# Designing a nanobody against a DUF7674 protein

The target is a DUF7674 domain-containing protein from Bacteroidota.

Target sequence: MNDFEKLDIFISKIVKDKLYEMVPEYSYYENEETGIYFFMNEFTSALIDEIEQSQSNKFIDNSFEFINSLGESHNLEIVNIVKVGVLEILYTSEKLKREKIEELLSEKLKPIFRSFSKYYY

Starting nanobody, numbered sequentially like the target: EVQLVESGGGLVQPGGSLRLSCAASGRNSRLNVVGWFRQAPGQEREFVALITVRDGSTDYSDSAKGRFTISRDNAKNTVYLQMNSLKPEDTGVYFCAADIDTKVLLIYWGQGTQVTVSS

Every structure and effect described here comes from computer prediction, not from measurement.

## The binder's loops and the target's helices

What follows from mutating the binder's L to I at position 105, a CDR3 residue resting on the target's I14 and K18?

Prediction: The mutation is predicted to stabilize the complex, and the variant becomes the running best. I105 keeps both contacts and adds the target's I78. Isoleucine branches closer to the backbone than leucine, which probably suits this largely hydrophobic pocket.

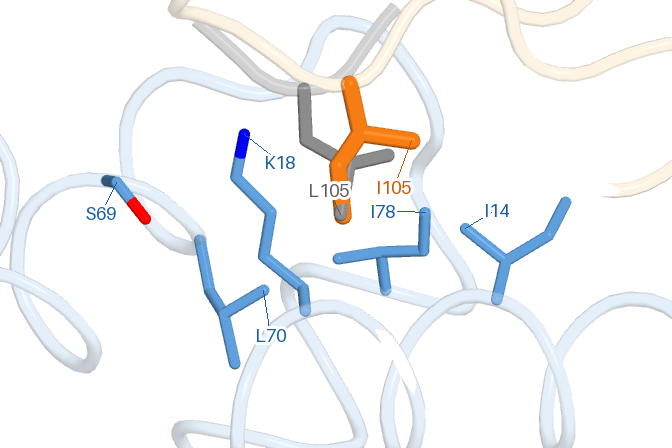
L to I at position 105 beside target I14, K18 and I78, with the old side chain gray, the new one orange and target residues blue. Throughout, dashed lines are the polar contacts of just the one model drawn; the text counts only contacts that most of the models share.

What about G to D at position 35 with R to F at position 54? In CDR1, G35 grazes the target's F10; in CDR2, R54 forms a salt bridge with its D17.

Prediction: The pair is predicted to be severely damaging, and no reliable binding arrangement emerges. Aspartate may put a charge against the target's aromatic ring, while phenylalanine cannot form the salt bridge. Either could be responsible.

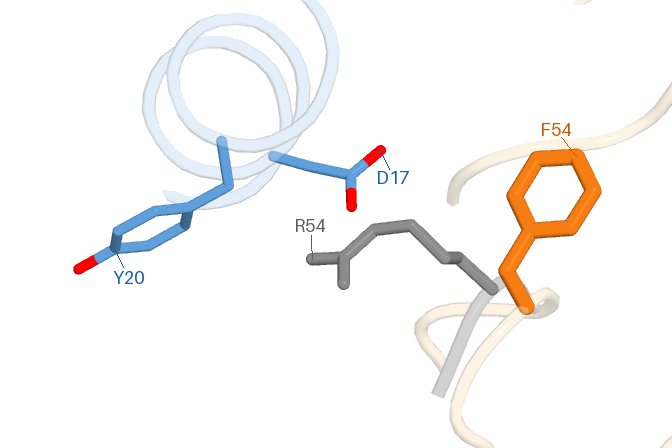
R to F at position 54 near target D17 and Y20, with the variant overlaid on the earlier design's pose.

How does V to I at position 33 fare with L to E at position 106? V33, in CDR1, lies against the target's F10, K13, I14 and D17, while CDR3's L106 has no consistent partner.

Prediction: Binding is predicted to strengthen, and both mutations enter the running best. I33 keeps the same neighbours. E106 settles against the target's S73 and H74, hydrogen bonding to both the side chain and backbone of H74. The binder's I105 also gains contacts, including a backbone hydrogen bond to target S73. Anchoring this loop plausibly helps, though the mutations' shares cannot be separated.

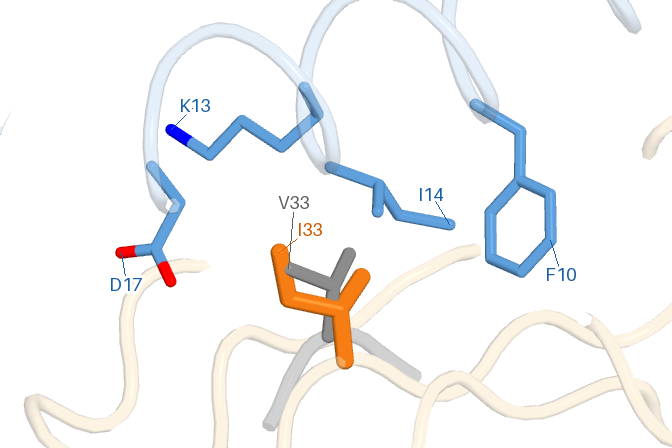
V to I at position 33 among target F10, K13, I14 and D17.

## The H74 loop and the F10 face of the target

What happens with T to Q at position 52 and E to W at position 106? CDR2's T52 only brushes the target's K13, and E106 hydrogen bonds to its H74.

Prediction: This variant is predicted to destabilize the complex and is set aside. Q52 meets the target's K13 and hydrogen bonds to D17. W106 still touches H74 but makes neither of glutamate's hydrogen bonds, a loss that may outweigh the new bond.

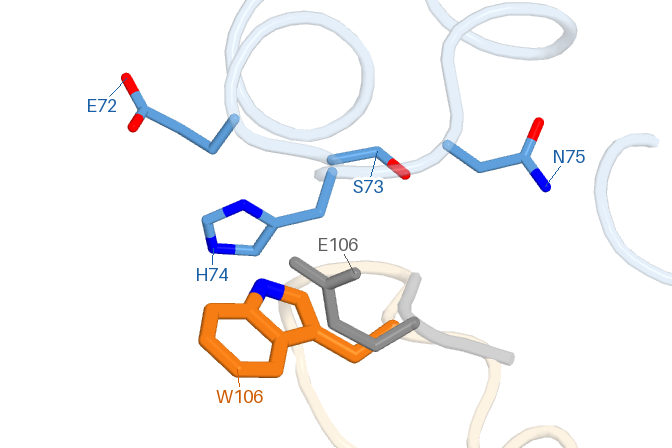
E to W at position 106 beside target E72, S73, H74 and N75.

And G to R at position 35 with D to I at position 101? G35 is just within reach of the target's F10, and CDR3's D101 sits near the similarly charged target E21.

Prediction: A large loss of binding is predicted, with no dependable placement of the nanobody. Removing a repulsion at 101 should help in principle, so arginine is the likelier suspect: there may be little room beside the target's F10.

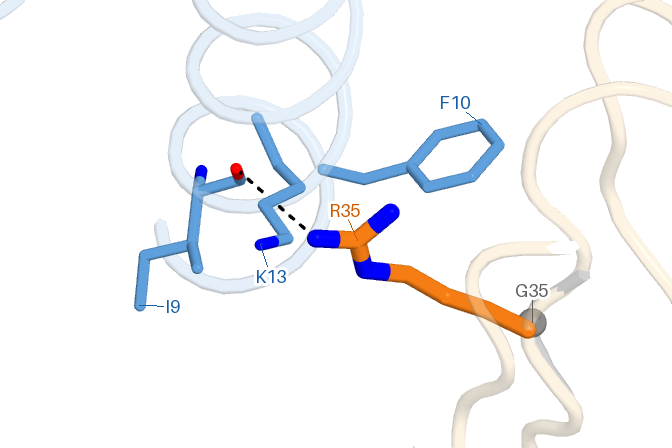
G to R at position 35 near target I9, F10 and K13.

What comes of I to K at position 33 with D to M at position 101? I33 covers the target's F10, K13, I14 and D17, while D101 lies near its E21.

Prediction: The combination is predicted to weaken binding and is not kept. K33 forms a salt bridge with target D17 but leaves F10, and M101 hardly reaches target K18. The binder's D99 gains a salt bridge to K18, but its R54 loses the one to D17 and its I105 leaves I14. The new charge pairs apparently fail to repay these losses.

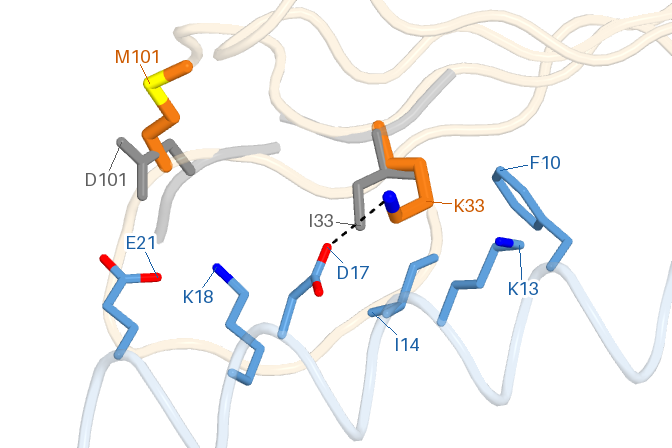
I to K at position 33 and D to M at position 101, with target F10, K13, I14, D17, K18 and E21.

## CDR3 and the target surface around I14

How does CDR3 respond to V to K at position 104 and I to S at position 105? V104 rests on the target's E72 and S73. I105 contacts its I14, V15, K18, L70 and I78, with a backbone hydrogen bond to S73.

Prediction: The complex is predicted to be greatly destabilized. K104 touches target E72 without forming a salt bridge. S105 keeps the backbone bond but loses I14, V15 and L70, probably leaving the pocket underfilled. The binder's K103 also loses its salt bridge to target E65.

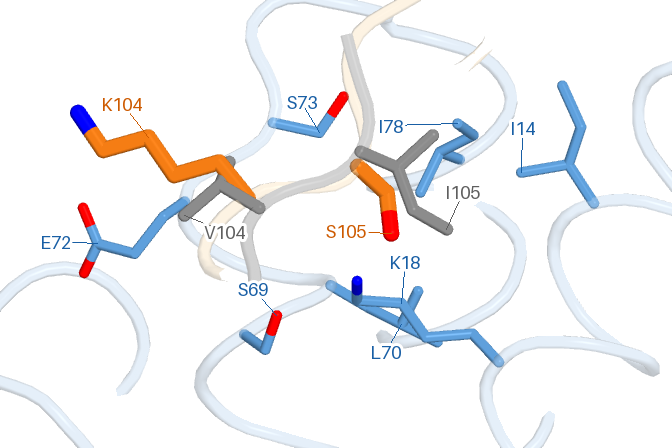
V to K at position 104 and I to S at position 105, with target I14, K18, L70, E72, S73 and I78.

What of D to W at position 99 and I to H at position 105, two CDR3 residues that both touch the target's I14?

Prediction: These mutations are predicted to be highly damaging, leaving no trustworthy model of the complex. Tryptophan may crowd the target's I14, and histidine's polar ring may suit the pocket poorly, but neither is tested alone.

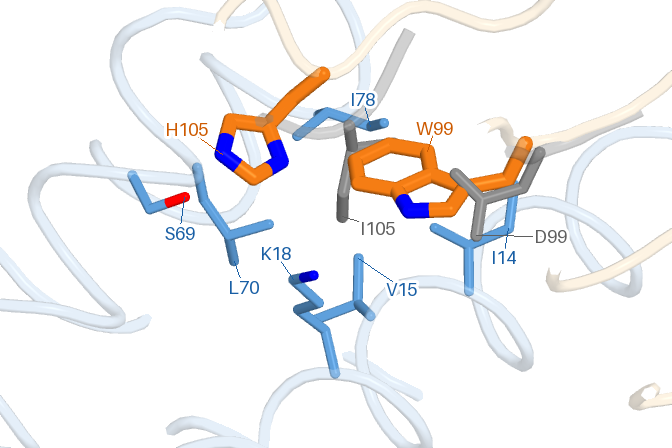
D to W at position 99 and I to H at position 105, near target I14, V15, K18, L70 and I78.

What results from R to H at position 54 with D to N at position 99? R54 has a salt bridge to the target's D17, and D99 leans on its I14.

Prediction: The pair is predicted to be advantageous, giving a new running best. H54 lies against target D17 and hydrogen bonds to it, while N99 stays on I14. Asparagine resembles aspartate without the charge, which may be more comfortable beside hydrophobic I14 and near acidic D17. Which mutation supplies the gain is uncertain.

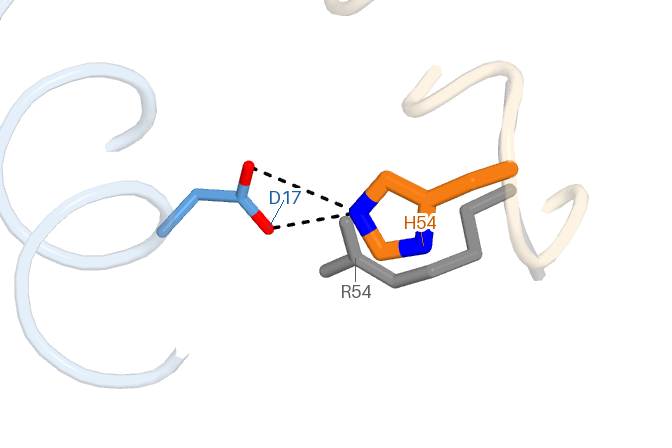
R to H at position 54 beside target D17.

What does E to S at position 106 do by itself? E106 contacts the target's S73 and hydrogen bonds to its H74.

Prediction: Binding is predicted to weaken sharply. S106 holds no lasting contact, and the binder's K103 loses target M22 and E65. Serine can hydrogen bond but is probably too short here, and losing the anchor seems to loosen other parts of CDR3.

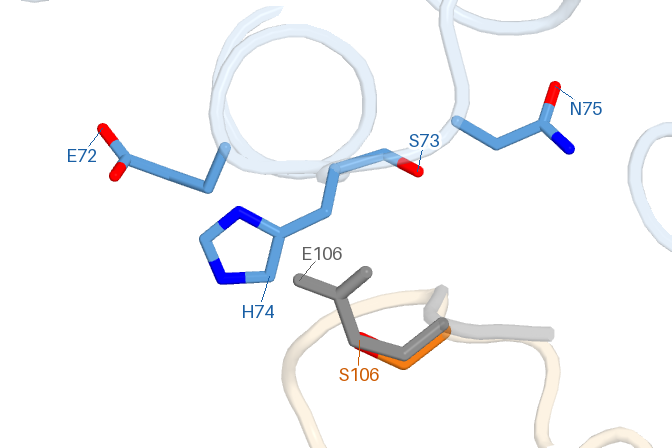
E to S at position 106 beside target E72, S73, H74 and N75.

And I to W at position 105, where isoleucine nestles among the target's I14, V15, K18 and I78?

Prediction: The mutation is predicted to destabilize the complex substantially. W105 keeps those neighbours, adds target F66, S69, L70 and S73, and hydrogen bonds to S69. Elsewhere, the binder's N32 loses its hydrogen bond to target D17, and its L50 leaves F10. The local contacts do not explain the result; the bulky ring may shift the whole nanobody.

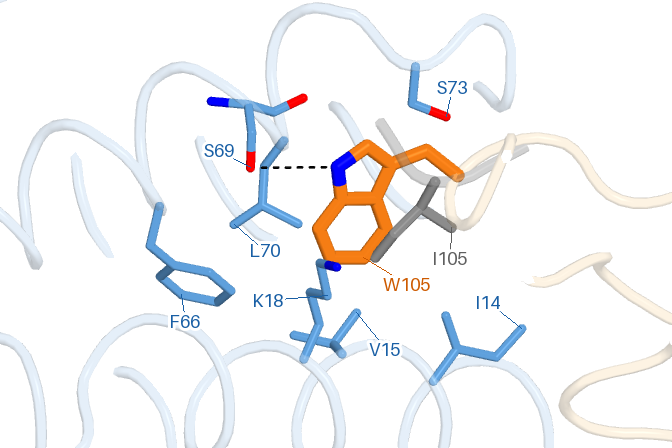
I to W at position 105 among target I14, V15, K18, F66, S69, L70 and S73.

## The target's K13, D17 and H74

How do I to S at position 33 and S to R at position 57 fare? I33 spans the target's F10, K13, I14 and D17, while CDR2's S57 skims its K13.

Prediction: Heavy damage to binding is predicted. S33 retains only target I14, R57 brings a positive charge near K13, and the binder's N32 loses its bond to D17. Lost packing and added repulsion could both contribute.

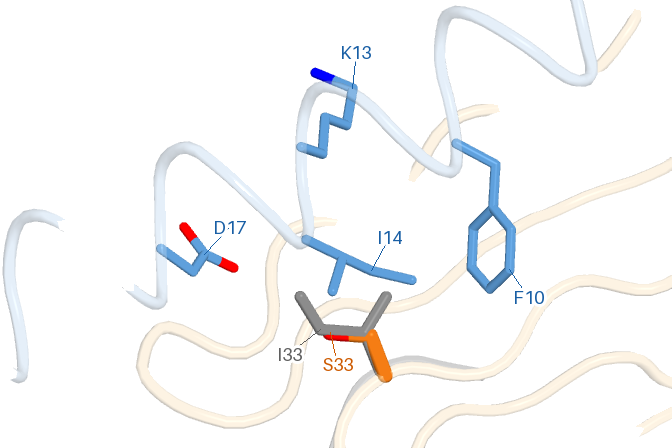
I to S at position 33 with target F10, K13, I14 and D17.

What about I to F at position 33 with G to R at position 35? I33 presses on the target's F10 and its neighbours, and G35 touches F10 lightly.

Prediction: The variant is predicted to be deeply destabilizing, and no convincing bound arrangement appears. Two enlarged side chains probably overcrowd this face. Every variant replacing G35 behaves this way, although each carries a second mutation.

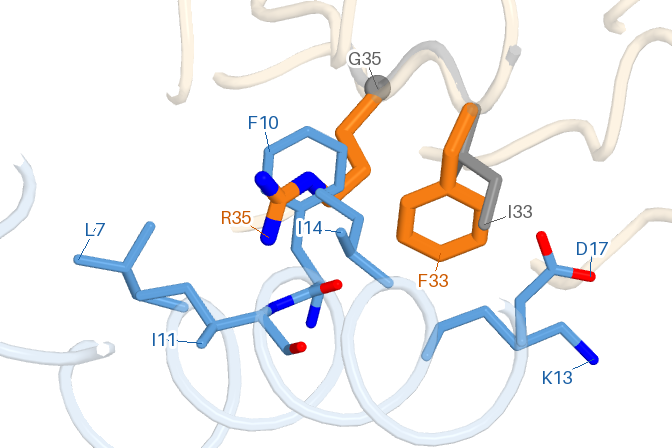
I to F at position 33 and G to R at position 35 near target F10, K13, I14 and D17, overlaid on the earlier design's pose.

What if two starting residues return, through N to D at position 99 and E to L at position 106? N99 touches the target's I14, and E106 bonds to its H74.

Prediction: Much weaker binding is predicted. D99 still touches target I14, but L106 finds no stable partner, and the binder's K103 and V104 shed contacts. This resembles serine at 106 and points to the missing glutamate, though the charge restored at 99 may add to the cost.

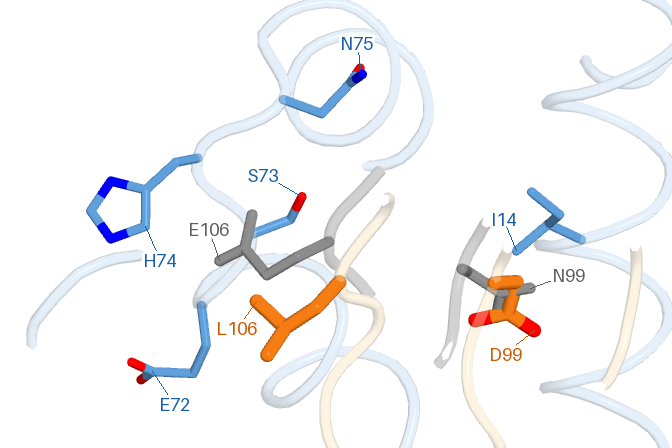
N to D at position 99 and E to L at position 106, with target I14, S73 and H74.

How does CDR2 take T to V at position 52 with H to R at position 54? T52 is marginally in contact with the target's K13 and D17, and H54 hydrogen bonds to D17.

Prediction: The pair is predicted to be tolerated, with essentially no change, so the running best stays. V52 rests on target K13, and R54 restores the salt bridge to D17. Either histidine or arginine seems able to serve that aspartate, unless the two mutations offset each other.

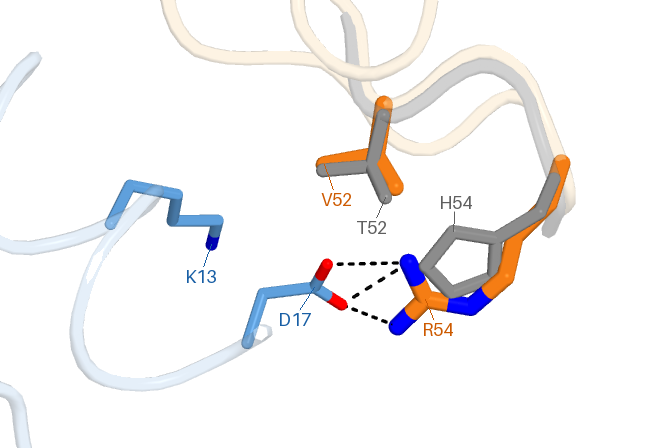
T to V at position 52 and H to R at position 54, beside target K13 and D17.

What follows from N to G at position 32 and I to L at position 33? CDR1's N32 hydrogen bonds to the target's D17, and I33 contacts its F10, K13, I14 and D17.

Prediction: The complex is predicted to lose much of its stability. G32 makes no regular contact, L33 keeps every neighbour but target D17, and the binder's H54 also loses its hydrogen bond there. Stripping partners from D17 is a plausible cause, and glycine may also make CDR1 more flexible.

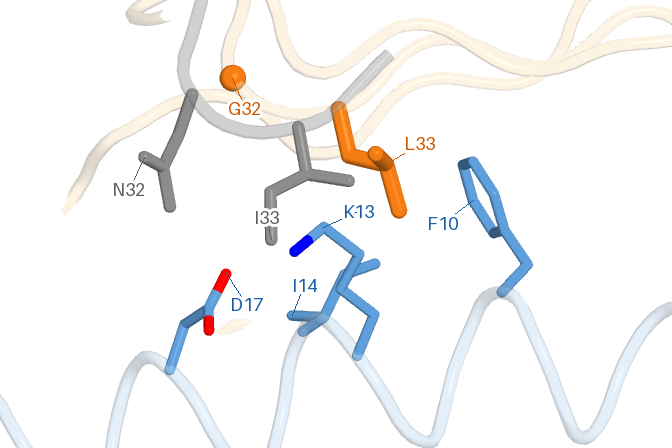
N to G at position 32 and I to L at position 33, with target F10, K13, I14 and D17.

## The whole interface

The best design overall carries V to I at position 33, R to H at position 54, D to N at position 99, L to I at position 105 and L to E at position 106. Its interface is modelled with confidence, and it is predicted to bind far more strongly than the starting nanobody.

Final sequence: EVQLVESGGGLVQPGGSLRLSCAASGRNSRLNIVGWFRQAPGQEREFVALITVHDGSTDYSDSAKGRFTISRDNAKNTVYLQMNSLKPEDTGVYFCAANIDTKVIEIYWGQGTQVTVSS

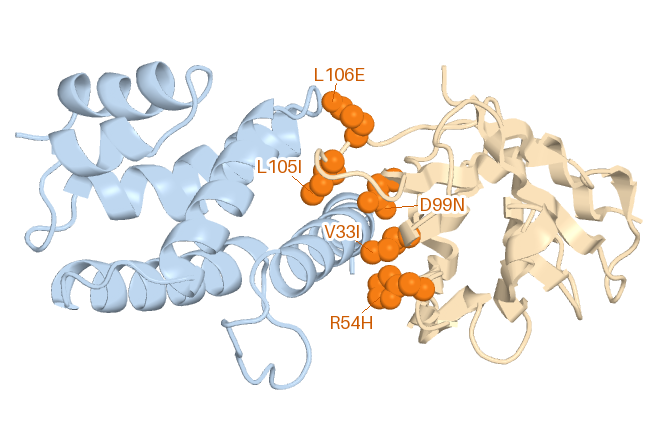
The final complex, with the target pale blue, the binder pale orange and side chains that differ from the start as orange spheres.

The predictions favor a binder that covers the target's F10 and I14 with hydrophobic side chains: I33 and I107 reach both, while F37, L50 and A97 meet F10. At binder position 105 they prefer isoleucine to leucine or tryptophan, filling the pocket of target I14, V15, K18 and I78. Position 106 does best with glutamate, which can hydrogen bond to target H74.

Target D17 appears to want polar partners, namely the binder's N32 and a histidine or arginine at 54. Neutral asparagine at 99 may also help, though that evidence comes from paired mutations.

The predictions argue against shortening the side chain at binder position 106 or adding bulk at 105. With less certainty, they also discourage replacing G35 or N32, putting polar residues at 33 or 105, and placing a positive charge beside the target's K13.